Fitting a helical minibinder to an archaeal HTH bat-type protein

A protein surface that mixes exposed aromatic rings, charged side chains and backbone polar groups poses an awkward chemical problem: a binder has to cover the greasy parts without depriving the polar ones of partners. Here that surface belonged to the HTH bat-type domain-containing protein of a Thorarchaeota archaeon, and the binder was an 86-residue minibinder with two helices. All structures and outcomes below were computed, not measured at the bench.

Target sequence: MIVQSTIAISSTEYYSCELTKRIPVKVSILTINGDTGFGILESDHGEDVLIQYVEELSQSSSIVSVRVSHRSKEVYWTRVVHRLNEESIYERILSNGCMSKLPILIENGIQYHVVLAPSQNALRNLIHVLRDRYDTVKIYRRFPLPQYPFYSNLTKKQKEAFELAYFSGYYEIPRKVTISDLAREIGIKRVAMQERLRRVEKQVMNIFALDVLRLREKEGE

Starting binder: DDDDDDYEEYFDENALYFKFIMGAIEIEINFEEKFEKADEKYERYFAENDDDEEKTEEEEEEFWRELQRLIQSHNEQLFKLMEEAE

Predicted complex (target, then binder):
Amino acid sequence: MIVQSTIAISSTEYYSCELTKRIPVKVSILTINGDTGFGILESDHGEDVLIQYVEELSQSSSIVSVRVSHRSKEVYWTRVVHRLNEESIYERILSNGCMSKLPILIENGIQYHVVLAPSQNALRNLIHVLRDRYDTVKIYRRFPLPQYPFYSNLTKKQKEAFELAYFSGYYEIPRKVTISDLAREIGIKRVAMQERLRRVEKQVMNIFALDVLRLREKEGE
Amino acid sequence: DDDDDDYEEYFDENALYFKFIMGAIEIEINFEEKFEKADEKYERYFAENDDDEEKTEEEEEEFWRELQRLIQSHNEQLFKLMEEAE
């Protein structure tokens, strides 16, 4: 039976753990192909913090290069090329018969992976291997971060409505279809279709605000 | 008349950014749909063949391989999207 768990890994020798422990940057590694990864760096401690992180990351013996493709005062988009002289945590998960669902989150010296294993035994073997190599490995059986995947809180009907609207050109300017057209296609009333799209739009914008732009209501904490 | 040309440049820049975010959401929707279909097929197969360990093990291995392909394809699609945004 396939098993999913969130694994939190920290090690003083691992470059991203050492860096994020000292520099208050949140790192999201969105996608990886070979030695190259695309990610997002975020900080509410000023752009100098993002600059410092990029500079120190570029000096790491594990890194070939770092390029910033988009920058603002609180968010940098990066492309990072890693040196292939030692397996990364991501690569160790793969080489031990498991998978890591992206994104990978790194903050305060801790790297978070959502791991899929083909069995409970495979997961236990992976944990043993990781604990032999890294200082701290903690396992969370329930995934507490609902933003993985982006739209996990949407119902199937809401997902269906949004997909139809998007591919039919509802969100183009000018719009290519009406809500009545979309409702007719899936066999529901216009009001029902409008309500589904409104709920999806709210959820997508909230995910975008919280997960991509990292907006937060400080007054209501 | 400071109209359509300035408006189009602003829209093009924001539209490109929005298109990449919506593209990532689309990739996630397609992945979740395929994963659910694979999971339903897997559960139905085991309900029908729960007394045959050899067939069950073969189907579990095939389901795992299908999941690996889905996750790898998802990652590759997102990687291409990020390359285009760069």

Mutations were always in the binder, and each step began from the best design so far.

1. Glu32Leu+Phe79Tyr changed a first-helix glutamate that grazed target Tyr151 and a second-helix phenylalanine lying against target Thr31, Ile32, Asn33, Thr36 and Phe38. The variant was predicted to bind comparably to the start, which was retained. The pose shifted and Leu32 settled against target Tyr148 and Tyr151, while Tyr79 kept the old contacts, including a backbone hydrogen bond to target Thr31. That site apparently had room for a hydroxyl on the ring.

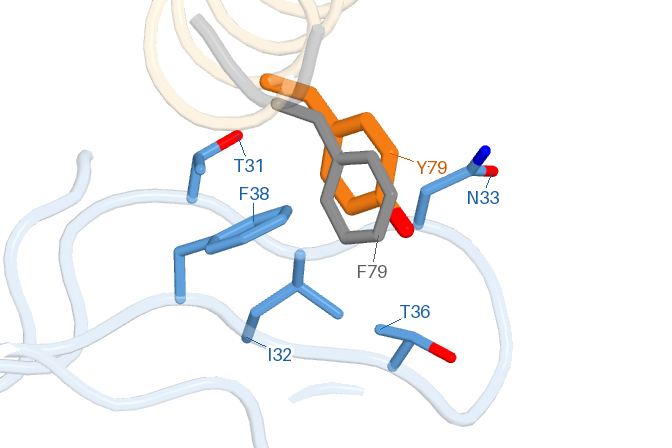
Phe79Tyr with target Thr31, Ile32, Asn33, Thr36 and Phe38, showing the old side chain in gray, the new one in orange and target residues in blue. Throughout, dashed lines are the polar contacts of just the one model drawn; the text goes by what most predictions agree on, which may be fewer bonds.

2. Gln68Pro+Phe79His replaced a glutamine resting on target Met99, along with the same phenylalanine. The predicted effect on binding was strongly unfavorable. The binder could not be placed reliably, so no new contacts could be read. Proline probably disrupted the second helix, and the more polar histidine may have covered the target's strands poorly.

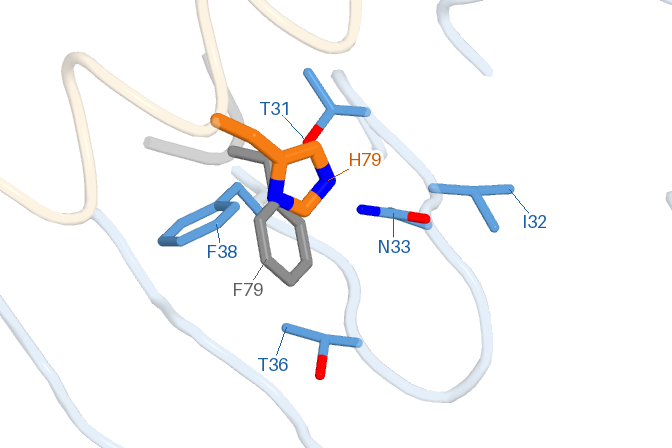
Phe79His with target Thr31, Ile32, Asn33, Thr36 and Phe38.

3. Tyr42Ile+Asn75Leu+Glu86Arg altered a tyrosine that brushed target Met1, an asparagine hydrogen-bonded to target Thr31 and the Ile32 backbone, and a glutamate salt-bridged to target Arg67 and Arg79. The computed verdict on binding was far worse than for the start. No trustworthy pose emerged. Leucine's side chain cannot form hydrogen bonds, and arginine would face like charges, so either could have been responsible.

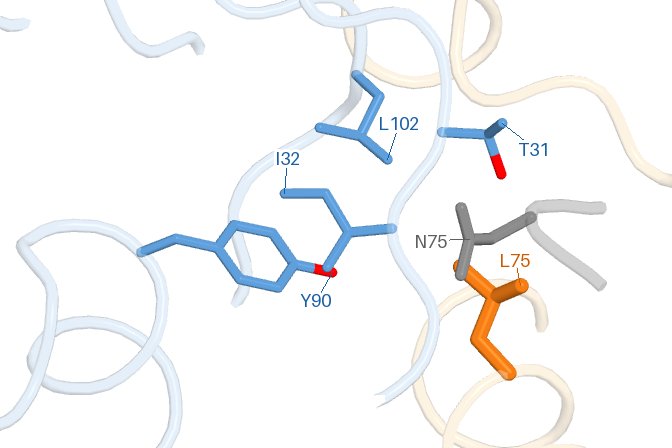
Asn75Leu, with the variant laid onto the earlier pose, beside target Thr31, Ile32, Tyr90 and Leu102.

4. Glu32Pro+Phe79Asn revisited the glutamate near target Tyr151 and the ring lying across target Thr31 and Phe38. This binder was expected to stick far less well than the start. Its placement was again uncertain. A proline within the first helix and the loss of aromatic packing were both plausible causes, and the step could not separate them.

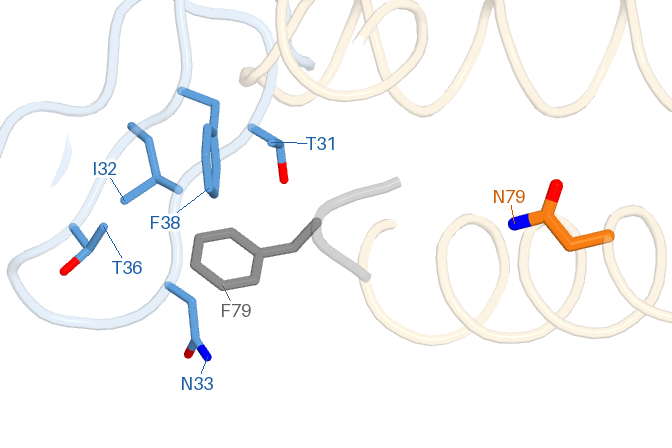
Phe79Asn, with the variant superimposed on the earlier pose, beside target Thr31, Ile32, Asn33, Thr36 and Phe38.

5. Tyr17Ala+Phe63His+Met82Trp changed a tyrosine touching target Trp77 and Phe208, a phenylalanine on target Ile2, and a methionine against target Leu30, Phe38 and Trp77. The variant's modelled binding outperformed the start, making it the best design so far. Trp82 kept the methionine's partners and added target Gly39, Ala17 met target His70, Trp77 and Val212, and His63 stayed on target Ile2. Since binder positions 17 and 82 both bordered target Trp77, shrinking one may have made room for enlarging the other, though neither was tested alone.

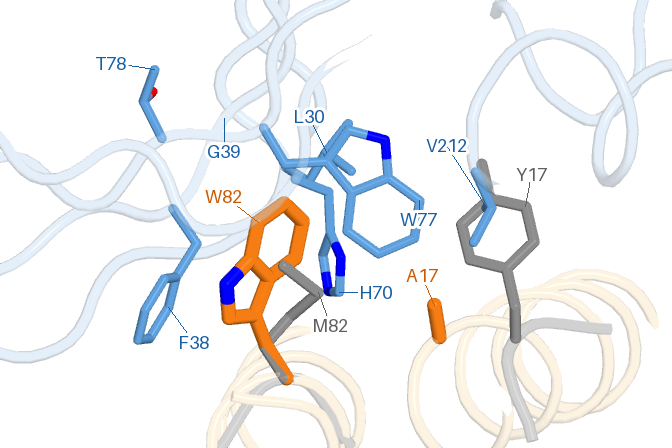
Met82Trp and Tyr17Ala with target Leu30, Phe38, Gly39, His70, Trp77 and Val212.

6. Ile21Val+Glu26Ala trimmed an isoleucine contacting target Trp77, Phe150 and Phe208, and a glutamate lying on target Tyr166 and Phe167. Introduced together, the mutations improved predicted binding and were carried forward. Val21 kept the same partners, Ala26 added target Phe162, and binder Asn30 gained a hydrogen bond to target Glu163. Removing a carboxylate from an aromatic patch near an acidic residue could have helped, as could a closer approach of the helix.

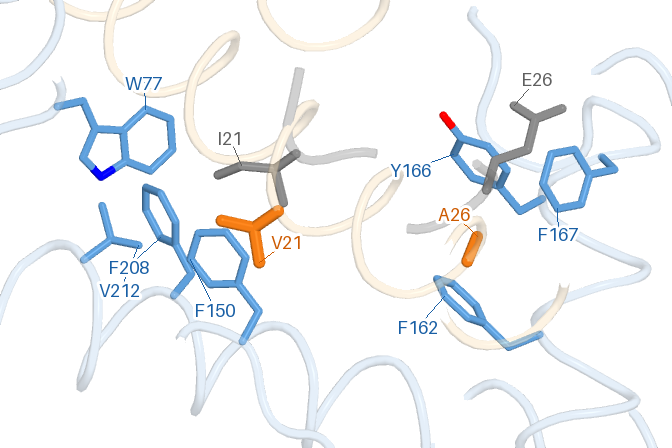
Ile21Val and Glu26Ala with target Trp77, Phe150, Phe162, Tyr166, Phe167 and Phe208.

7. Asp5Ser+His74Trp changed two residues that had no consistent contact with the target. The variant was predicted to be comparable to the best design so far and was not kept. Trp74 reached target Leu102, while Ser5 stayed uninvolved. The added packing may have been too peripheral to matter.

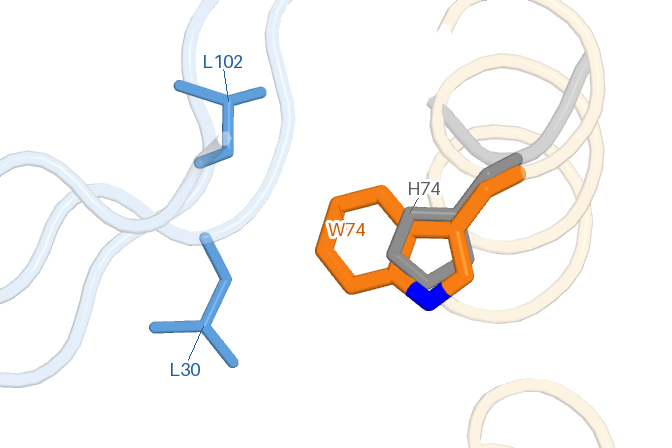
His74Trp with target Leu30 and Leu102.

8. Ile29Val+Glu33Arg+Trp64Phe altered an isoleucine on target Lys159, a glutamate near the like-charged target Glu163, and a tryptophan among target Ile2, Cys98, Met99, Leu116, Ala117 and Pro118. The computed effect on binding was about nil, and nothing was carried forward. Val29 kept its partner, Arg33 formed a salt bridge with target Glu163, and Phe64 lost target Cys98 and Met99. A gain and a loss may have cancelled, or both may have been small.

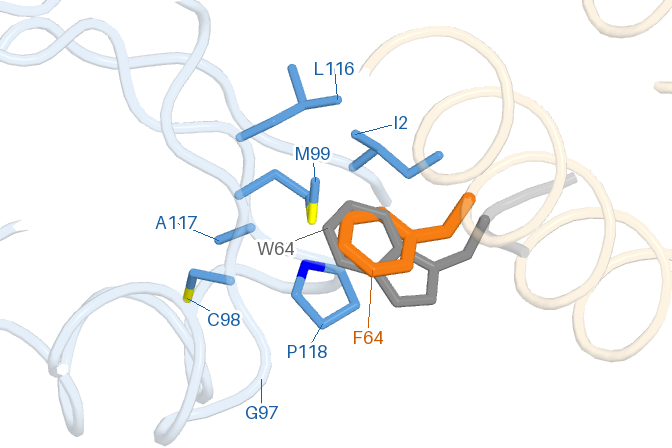
Trp64Phe with target Ile2, Cys98, Met99, Leu116, Ala117 and Pro118.

9. Ala26Phe+Leu67Val+Trp82Phe changed the alanine facing target Phe162, Tyr166 and Phe167, a leucine on target Ile2 and Leu116, and the tryptophan on target Phe38, Gly39 and Trp77. Against the best design so far, the predicted verdict was unfavorable. Phe26 traded target Tyr166 for Glu163, which binder Asn30 no longer reached. Val67 lost target Leu116, and Phe82 moved from target Gly39 and Trp77 toward Leu30 and Thr31. Crowding at the first site and underfilling at the others may all have contributed.

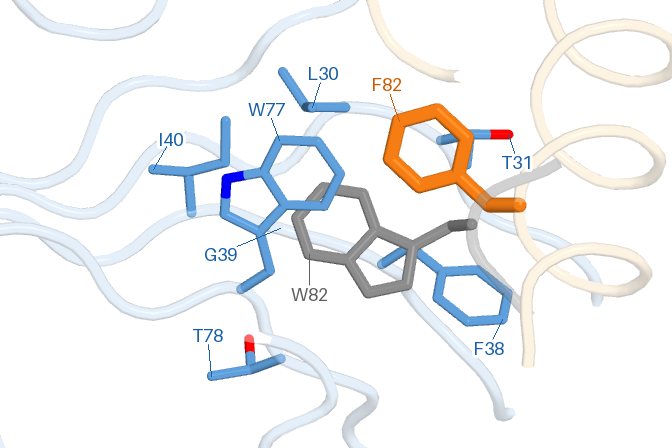
Trp82Phe with target Leu30, Thr31, Phe38, Gly39 and Trp77.

10. Phe18Leu+Trp64Phe replaced a ring against target Val204, Met205 and Phe208, plus the tryptophan nestled by target Ile2, Met99 and Pro118. This binder was expected to stick about as well as the best design so far, which stayed in place. Leu18 lost target Val204, and Phe64 again gave up target Cys98 and Met99. Somewhat smaller hydrophobic side chains seemed sufficient at both positions.

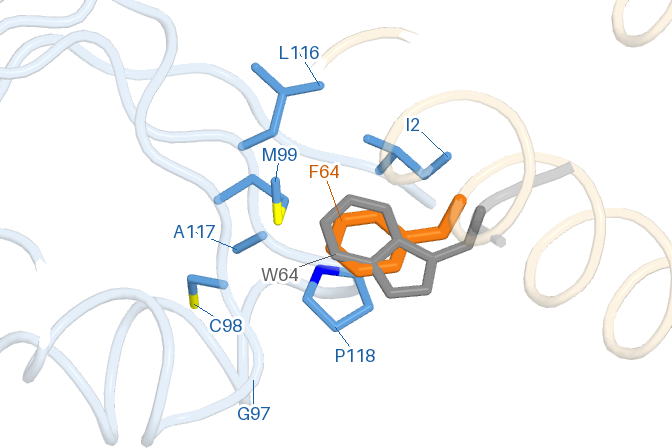
Trp64Phe beside target Ile2, Gly97, Cys98, Met99, Leu116, Ala117 and Pro118.

11. Gly23Ile+Ile27Val+Ile29Thr changed residues that, respectively, skimmed target Tyr166, skimmed target Phe167 and leaned on target Lys159. The variant's modelled binding underperformed the best design so far. Ile23 now pressed on target Tyr166, Val27 had no lasting contact, and Thr29 kept its partner. Farther along, binder Ala17 and Val21 lost target Trp77, and binder Phe20 lost target Leu30. New bulk at position 23 may have nudged the helix, or threonine may have weakened it.

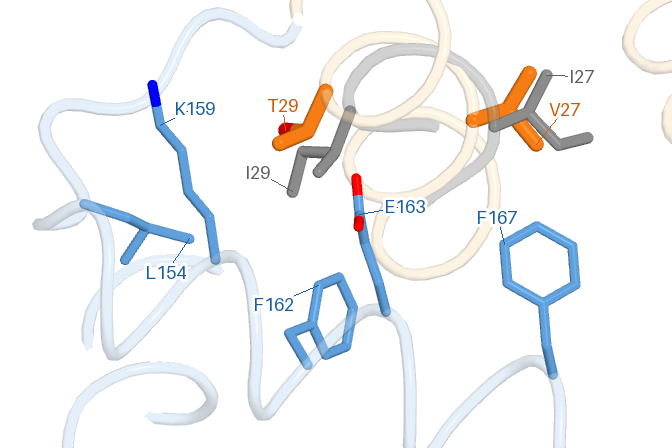
Ile29Thr and Ile27Val with target Leu154, Lys159, Phe162, Glu163 and Phe167.

12. Met22Val+Glu86Gln altered a methionine touching target Phe162, Tyr166 and Tyr171, and the glutamate paired with target Arg67 and Arg79. In this binder the pair had essentially no effect on predicted binding and was dropped. Val22 lost target Tyr171, and Gln86 gave up the salt bridges, merely grazing target Ser69. Ion pairs at a chain end are often exposed to water, which might explain the small cost.

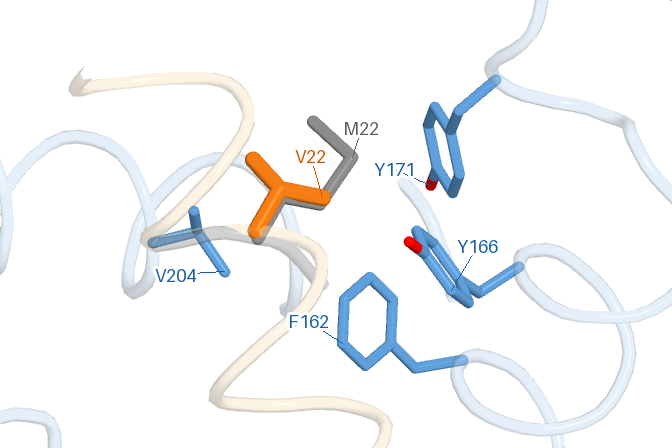
Met22Val with target Phe162, Tyr166, Tyr171 and Val204.

13. Phe18Leu+Met22Ile changed the ring on target Val204, Met205 and Phe208 together with the methionine on target Phe162, Tyr166 and Tyr171. The result was computed to be a binder comparable to the best design so far, which it did not replace. Leu18 no longer reached target Val204, nor Ile22 target Tyr171. Hydrophobic character appeared to matter more here than exact shape.

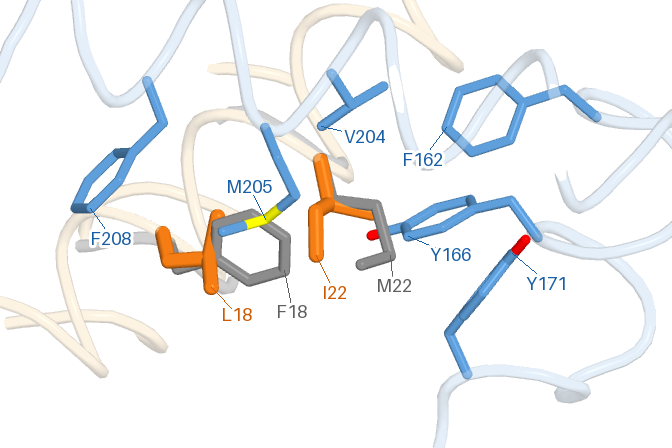
Met22Ile and Phe18Leu with target Phe162, Tyr166, Tyr171, Val204, Met205 and Phe208.

14. Tyr10Phe+Asn30Ser+Glu86Gln changed a tyrosine with no regular target partner, the asparagine bonded to target Glu163, and the glutamate facing target Arg67 and Arg79. The predicted effect on binding was neutral, so the design stayed unchanged. Phe10 remained uninvolved, and Ser30 preserved the hydrogen bond while also touching target Phe167. Gln86 again lost the salt bridges, further suggesting that they were dispensable.

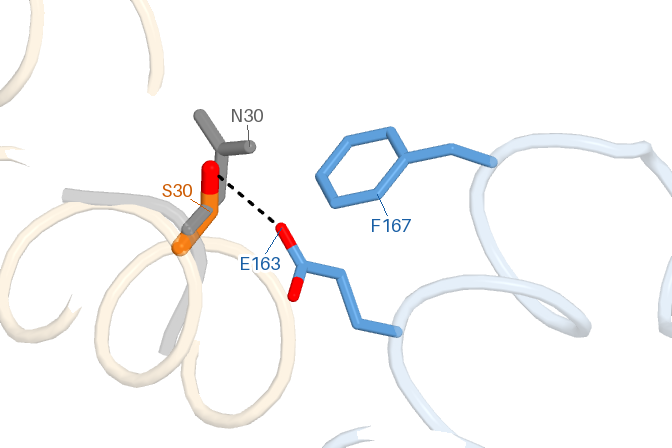
Asn30Ser with target Glu163 and Phe167.

15. Ala26Glu+His63Phe+Trp82Phe replaced the alanine on target Phe162, Tyr166 and Phe167, the histidine on target Ile2, and the tryptophan on target Phe38, Gly39 and Trp77. The computed verdict was strongly unfavorable relative to the best design so far. The pose shifted and Glu26 found no stable partner, although Phe63 still touched target Ile2. Phe82 lost target Gly39 while picking up Leu30 and Thr31. As in step 9, positions 26 and 82 changed together, so the restored charge and the smaller ring both remained suspects.

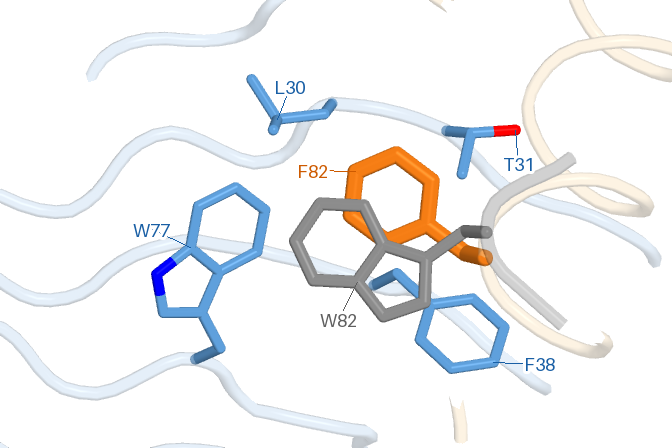
Trp82Phe, with the old binder laid onto the new pose, beside target Leu30, Thr31, Phe38 and Trp77.

The overall best design came from step 6 and carried Tyr17Ala+Ile21Val+Glu26Ala+Phe63His+Met82Trp. It was predicted to bind far better than the start, with a confidently modelled interface.

Final binder: DDDDDDYEEYFDENALAFKFVMGAIAIEINFEEKFEKADEKYERYFAENDDDEEKTEEEEEEHWRELQRLIQSHNEQLFKLWEEAE

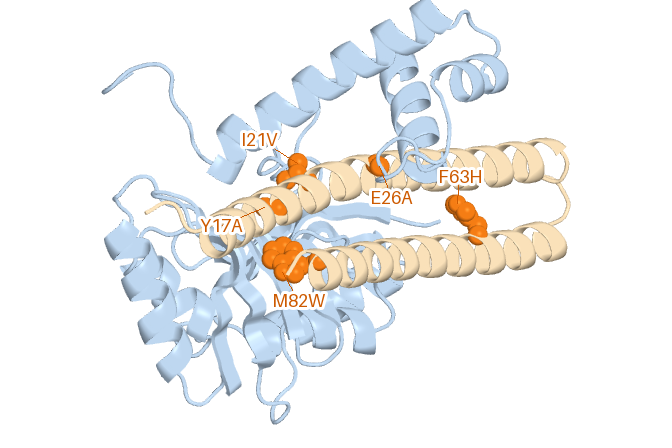
The whole final complex, with the target in pale blue, the binder in pale orange and side chains that differ from the start as orange spheres.

On the binder's first helix, the predictions favored a compact hydrophobic face against the target's aromatic rings: Ala17 and Val21 by target Trp77 and Phe208, Ile25 on target Phe150 and Phe162, and Ala26 by target Tyr166 and Phe167. Binder positions 18 and 22 accepted other hydrophobic side chains, and either asparagine or serine at 30 could hydrogen-bond to target Glu163.

On the second helix, they favored an aromatic residue at 64 and leucine at 67 near target Ile2 and Leu116, Asn75 bonded to target Thr31 and Ile32, phenylalanine or tyrosine at 79, and tryptophan at 82. Extra packing at 74 and salt bridges at 33 or 86 brought no evident advantage.

The predictions disfavored variants with prolines in the helices, polar replacements at 79, leucine at 75 alongside arginine at 86, bulk at 23 alongside threonine at 29, or a large or charged residue at 26 alongside a smaller ring at 82. Every step combined mutations, so each single-position preference remained an inference.